Student: The target is a fimbrial-type adhesion domain-containing protein from the Vibrio harveyi group, possibly just one domain of it. Its sequence is MKSMIRFNAYISLFLFSFSFHSFAVDMNFKGELLDSPCIIDPNNSDIDVTLRDIPALNMNYLPGKSVEMPFQIKLINCNLNQAGAISIYFNGETEEGMGNLQHKYLKVSGQNEGKIGLGVLDEQGELVTIGEGDSGYPIEINDENITVNFSAFIKSTPDALENKSVVADNYSARATFEVRYE

The starting design, a 70-residue minibinder, is MVKVYPPEFDPEYNDAVYDLEVKGHRVVAYRGLSRDPPGREDYMIYADPEGFEYREEIYEALKEYVEAEQ

Computed backbone of the complex, before any changes:
């Protein structure tokens, strides 16, 4: 039933909207650890996150936000003898159209540059800050292998929401992360 | 009014997929599974423009449906 419903929905959207492409997000993560108690799992060094196709119409009306797509960062060889914490820092180009929240959102490429931004949520559902060294996401070292759960979503800028200016296009955002010993 | 069919879960996107009917319009909606209970922000409505005009009625029907399942 779902496959037939989703297939019909895609066909219907295709016929009524010339948007062949939905929103998709690729988040490439590259981490480098030097003299740290943990290393990034080599099999997890490049992380691609693909969000569900989102019609532009959904982004032009409140809440102007996609559903969230979970992803994970895996750390290995953590030093349990060090009773401390590490922090993950996300870096990337931010979306200035978010105003005072610009450091919470990555800029996307495509026709919607300046109109949508990509946010990352931590395990508590709080927005991760992009590009501030002292605002890293802290992790307690309690295992040799640590999985940290995040989620990604897109949100319309206030101006794009007011002007209903989000269009159907592909988009991507890039971020790097680093792990620091605290 | 709004008719909500039982959802199907999609492990690829980690969401629930709803088929709905509202005033003759077929509508698909997605509910993200990362929050419990879900809020307004956890729903996306995938509809043509005519169906999308009923987005508030669709949201309220989905909210009631999800609450009744608990």
């Amino acid at each position: 039933m779902k496959s037939m419903i989703r297939f019909n929905a895609y066909i219907s959207l295709f016929l009524f909207s010339f948007s062949f492409h939905s929103f998709a997000v690729d988040m490439n993560f590259k981490g480098e650890l030097l003299d740290s108690p943990c290393i990034i799992d080599p099999n997890n060094s490049d992380i691609d996150v693909t969000l569900r196709d989102i019609p532009a119409l959904n982004m032009n009306y409140l809440p102007g936000k996609s559903v969230e797509m979970p992803f994970q960062i895996k750390l290995i060889n953590c030093n349990l003898n060090q009773a401390g914490a590490i922090s993950i820092y996300f870096n990337g180009e931010t979306e200035e159209g978010m105003g005072n929240l610009q450091h919470k959102y990555l800029k996307v490429s495509g026709q919607n540059e300046g109109k949508i931004g990509l946010g990352v949520l931590d395990e508590q559902g709080e927005l991760v800050t992009i590009g501030e060294g002292d605002s890293g996401y802290p992790i307690e070292i309690n295992d040799e292998n640590i999985t940290v759960n995040f989620s990604a979503f897109i949100k319309s800028t206030p101006d794009a929401l007011e002007n209903k200016s989000v269009v159907a296009d592909n988009y991507s955002a890039r971020a790097t992360f680093e792990v620091r010993y605290e | 009014m709004v008719k909500v069919y039982p959802p199907e879960f999609d492990p690829e996107y980690n969401d629930a997929v709803y088929d709905l009917e509202v005033k003759g319009h077929r509508v698909v909606a997605y509910r993200g599974l990362s929050r419990d209970p879900p809020g307004r922000e956890d729903y996306m409505i995938y509809a043509d423009p005519e169906g999308f005009e009923y987005r508030e009625e669709i949201y309220e029907a989905l909210k009631e449906y999800v609450e009744a399942e608990q």

Where does it sit on the target?

Tutor: Mainly along the target's stretch from L51 to P70, which offers charged R52, K65 and E68 alongside hydrophobic I54, L57, Y61 and V67. Binder strands and loops cover much of it, and a binder helix meets target L57, N58 and Y61. All structures and outcomes here are computed, not measured.

Student: Does the binder bind the target better with D15Y/I45L?

Tutor: No, it is predicted to bind worse, with no reliable placement. Binder D15 forms a salt bridge with target R52, which tyrosine cannot replace. Binder I45 hydrogen-bonds to target N58 through its backbone, which leucine retains, so the lost charge is the likelier cause. The parent sequence, our best so far, stays.

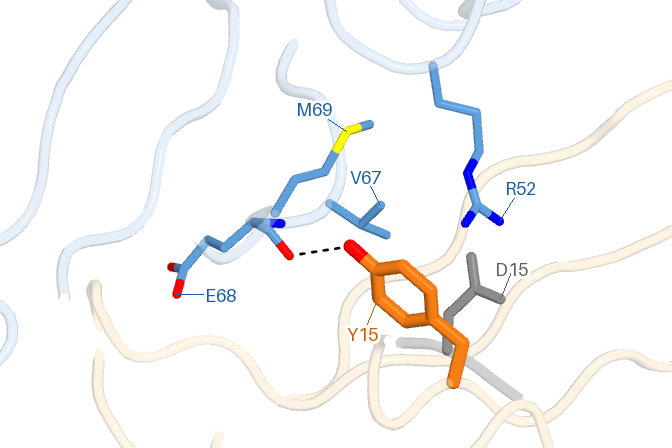
D15Y near target R52, V67, E68 and M69, with the old side chain gray, the new one orange and target residues blue. These views use one predicted model apiece and draw its polar contacts as dashes; only those that persist from model to model count as bonds in the text.

Student: Does Y43L/P49F tend to improve or spoil binding?

Tutor: It seems to do neither in the prediction. At the binder's helix, P49 rests against target L57, and the larger phenylalanine also reaches target Y61. Binder position 43 stays marginal. The binder shifts, and the added contact brings no net benefit, so neither change is kept.

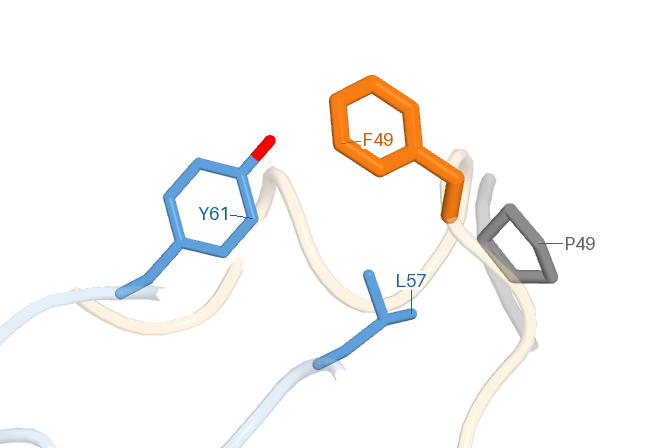
P49F beside target L57 and Y61.

Student: Is D15A/Y46M/R55W harmful or helpful?

Tutor: Harmful, by the prediction, and the binder's position becomes uncertain. Alanine removes the salt bridge to target R52, while binder Y46 and R55, which lie against target P55 and Y61 respectively, are also replaced. Both variants lacking binder D15 lose ground, suggesting its charge matters, though neither isolates it.

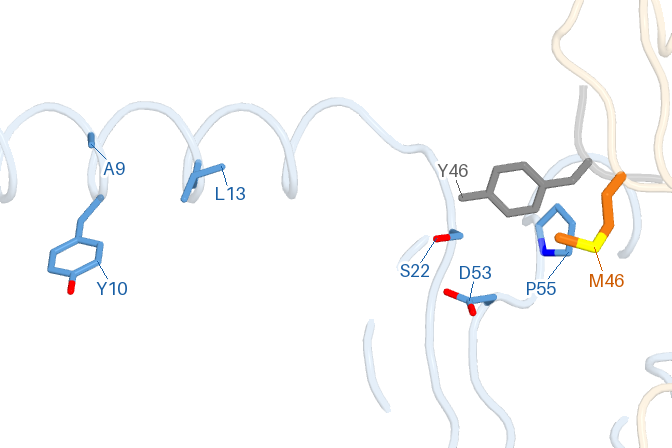
Y46M with target D53 and P55 among the surrounding residues.

Student: Hypothetically, would Y13F/D42V make binding worse or better?

Tutor: Much worse, as modelled, with no trustworthy complex. Binder Y13 leans on target L51 and R52, and phenylalanine keeps the ring without the hydroxyl. Binder D42 is close to the like-charged target E68, so removing its charge sounds useful. The contacts don't explain this loss.

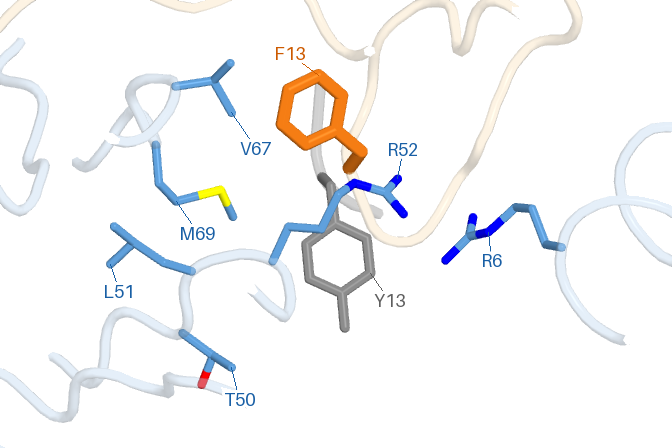
Y13F, overlaid on the parent's pose, near target L51, R52 and M69.

Student: Is E8L/V17Y expected to keep, gain or lose binding?

Tutor: It is expected to lose binding, and no dependable arrangement emerges. Binder E8 has no consistent target contact, and V17 only grazes target R52. A bulky tyrosine might crowd that arginine's surroundings, but this is a guess.

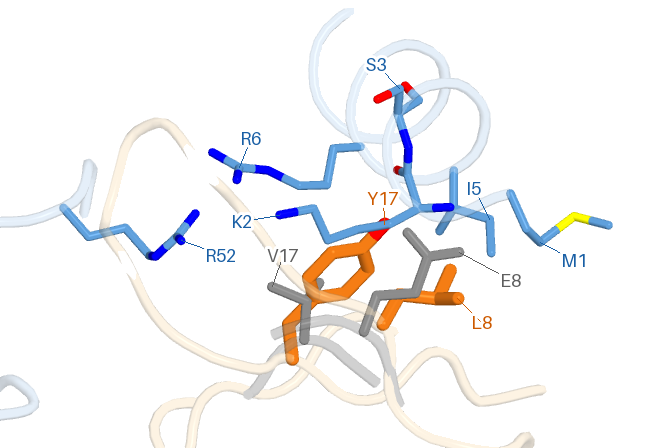
V17Y and E8L, overlaid on the parent's pose, with target M1, I5, R6 and R52.

Student: Does V17A/I45V make the binder bind better?

Tutor: No, predicted binding falls sharply, and the placement is unreliable. Both changes shrink side chains on binder strands. Valine can still make the backbone bond to target N58, so perhaps the native side chains support the binder's sheet. Larger and smaller replacements at binder position 17 both accompany losses, so crowding cannot be the whole explanation.

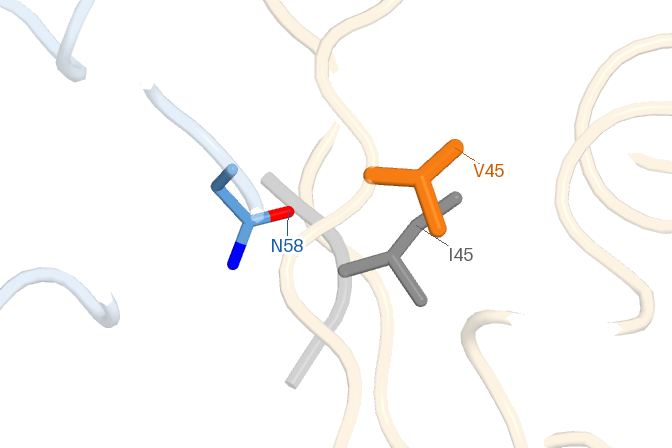
I45V next to target N58.

Student: Is binding better with F9S/D10S/S34R?

Tutor: No, it is predicted to be far worse, without a credible complex. Binder D10 loses the charge that pairs with target R52, and the small S34, hydrogen-bonded to target E68, becomes a long arginine. Binder F9 makes no regular target contact but could support the fold. Any of these might contribute.

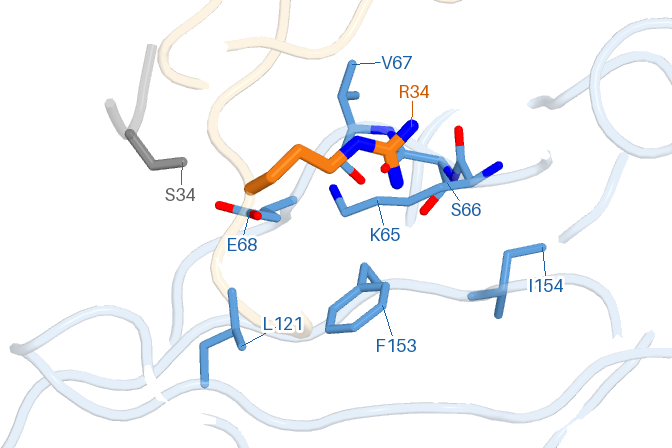
S34R, overlaid on the parent's pose, near target K65, V67, E68 and L121.

Student: Would F9Y/F52M improve binding or spoil it?

Tutor: It spoils predicted binding badly, leaving the pose unresolved. Binder F52 lies against target L57, N58 and Y61. Flexible methionine may cover that patch less well than a flat ring, although the added hydroxyl at binder position 9 could also matter.

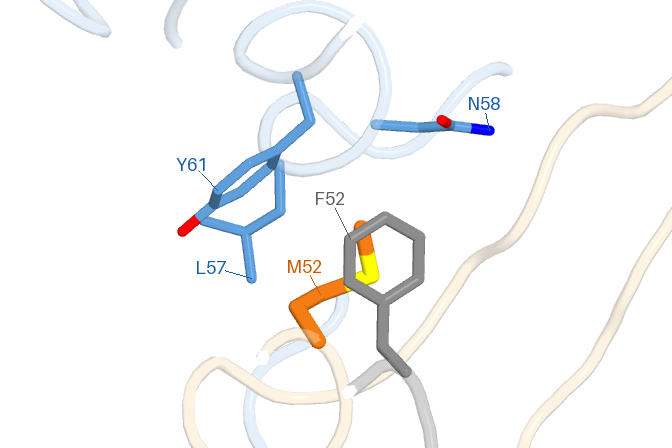
F52M beside target L57, N58 and Y61.

Student: Is V28F/D42N helpful or harmful?

Tutor: Neither, according to the prediction. Asparagine removes the like-charge pairing with target E68 and just brushes target V67. The binder shifts, with its new F28 reaching target I11 and its Y46 reaching target F20, while its D15 no longer nestles against target R52. These may offset one another, and the parent sequence stays.

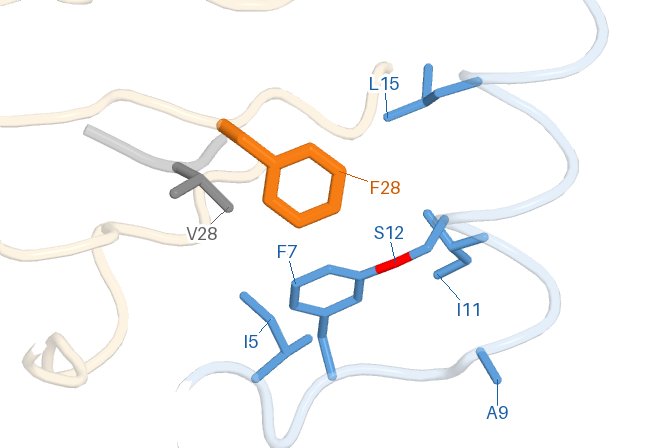
V28F near target F7, A9, I11 and L15.

Student: Would E41K/F52K/R55Y make this binder worse or better?

Tutor: Far worse in the model, with no settled position. Binder E41 sits against target P63 and K65, so lysine would bring two positive charges together. F52K puts a charge where a ring covers target L57 and Y61, and R55Y alters another contact with that tyrosine. The blame cannot be divided.

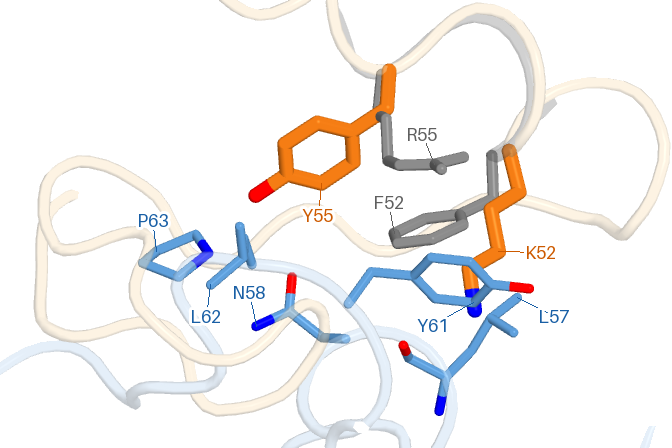
F52K and R55Y, overlaid on the parent's pose, near target L57, N58 and Y61.

Student: Should Y30N/R40H/A47G keep, gain or lose binding?

Tutor: It is predicted to lose binding. Binder Y30 presses against target R52, whereas the shorter asparagine only skims it and target V67. Binder position 40 lets go of target P63, position 47 loses its faint touch on target L57, and the binder shifts. Thinner contact at all three places plausibly explains the loss.

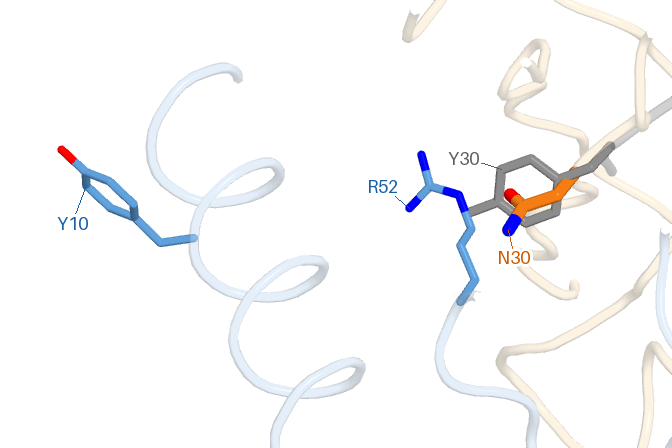
Y30N with target Y10 and R52.

Student: Does E8K/Y43R raise binding?

Tutor: No, modelled binding is worse. Binder position 8 has no lasting target contact either way, and arginine gives up Y43's light contact with target V67. The binder adopts a different pose, which these small contact differences don't explain.

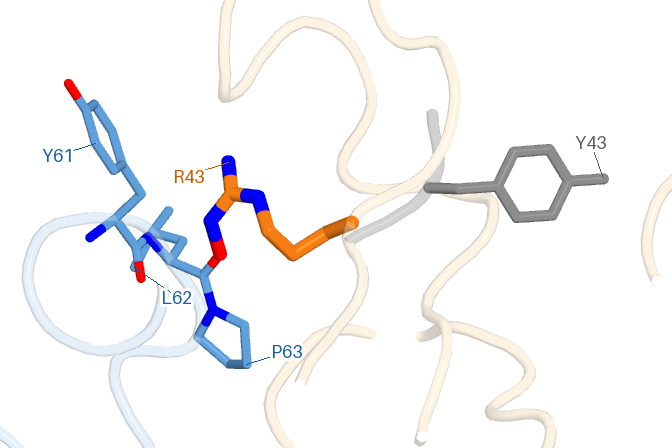
Y43R, with the old binder overlaid on the new pose, near target Y61, L62 and P63.

Student: Does the binder do better with R26K/G32S?

Tutor: Yes, it is predicted to bind better. Binder G32 scarcely reaches target V67, but serine adds a small hydroxyl and hydrogen-bonds to target E68. Binder Y30 also gains contact with target V67, and binder E41 makes a backbone hydrogen bond with target K65. Position 26 stays off the target, so serine is the likelier contributor, though it isn't isolated. Both changes enter the parent sequence.

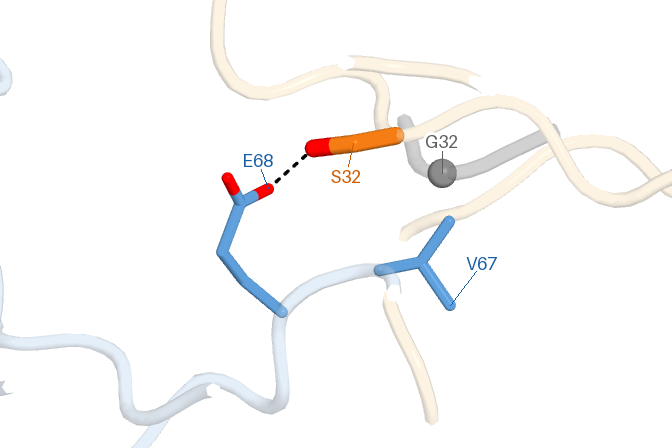
G32S beside target V67 and E68.

Student: Does S34N/R35W/R40K tend to improve or spoil binding?

Tutor: It tends to spoil it, and the predicted loss is large. Tryptophan at binder position 35, where arginine only grazes target L121 and G125, hydrogen-bonds to target E68 and lies against it and target L121, Q124 and G125. However, binder N34 makes only faint contacts, K40 loses the light touch on target L62 and P63, and Y30 leaves target V67. Those losses don't clearly account for the drop, but extra contact is evidently no guarantee. The parent sequence stays.

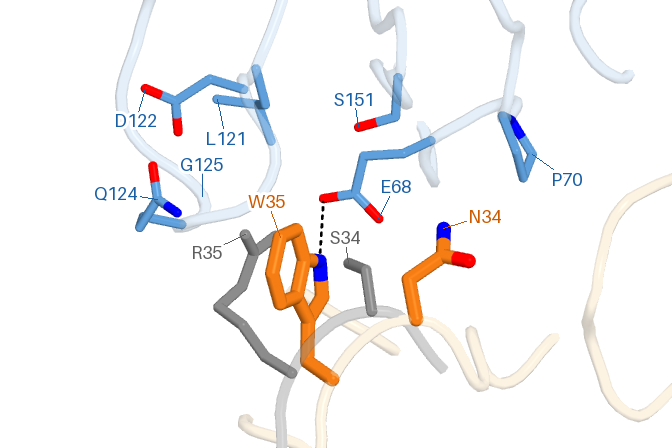
R35W and S34N near target E68, P70, L121, Q124 and G125.

Student: Is E12D/Y46D harmful or helpful?

Tutor: Helpful, the prediction suggests. Aspartate at binder position 46 still rests on target P55, so that contact needs no ring. Binder position 12 remains peripheral, brushing target M69 but no longer P70. Binder S32 moves its hydrogen bond from target E68's side chain to its backbone. The cause of the gain is unclear, but both changes join the parent sequence.

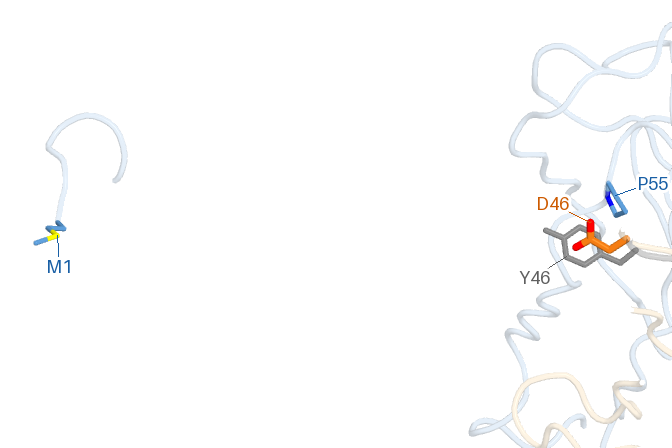
Y46D with target M1 and P55.

Student: Hypothetically, would S34T/M44Q/E67A make binding worse or better?

Tutor: Better, as computed. Binder M44 lies among target R52, I54, P55, N58, S66 and V67. Glutamine, similar in length, stays against target I54 and V67 and hydrogen-bonds to the backbone of target D53 and V67. Its amide may satisfy polar groups that methionine merely covers.

Binder T34 keeps serine's hydrogen bond to target E68, and position 67 stays away from the target. Binder S32 returns to target E68's side chain, while binder Y13 loses target L51. Glutamine is the most plausible contributor, though not isolated, and all three changes are carried forward.

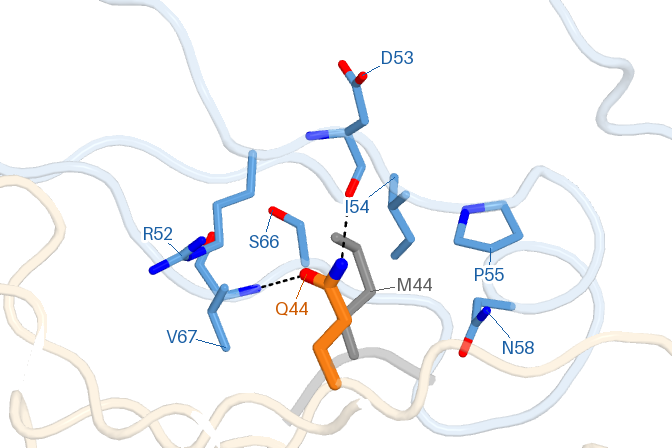
M44Q among target R52, D53, I54, P55, N58, S66 and V67.

Student: Which design is best overall?

Tutor: The one carrying E12D/R26K/G32S/S34T/M44Q/Y46D/E67A. It is predicted to bind far better than the start, with a confidently modelled interface. Its sequence is MVKVYPPEFDPDYNDAVYDLEVKGHKVVAYRSLTRDPPGREDYQIDADPEGFEYREEIYEALKEYVAAEQ

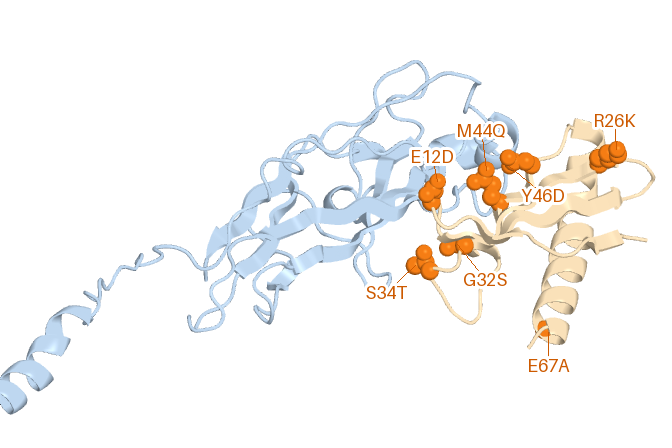
The final complex, with the target pale blue, the binder pale orange and side chains that differ from the start as orange spheres.

Student: So what does this target want from a binder?

Tutor: The predictions favor surrounding target R52 with acids at binder positions 10 and 15 and tyrosines at 13 and 30. They favor small hydroxyl side chains at binder 32 and 34 for target E68, and glutamine at binder 44 to reach the target's backbone between I54 and V67. Beside that glutamine, binder I45 holds target N58 through its backbone, and aspartate suffices at 46. On the binder's helix, F52, flanked by P49 and R55, covers the target's L57 and Y61 patch.

They disfavor variants that remove the acids facing target R52, replace binder F52, resize binder V17 or I45, or put lysine at binder 41 beside target K65. Adding large aromatics for extra contact brings no predicted gain here. Since every variant combines changes, these preferences remain inferences about the individual positions.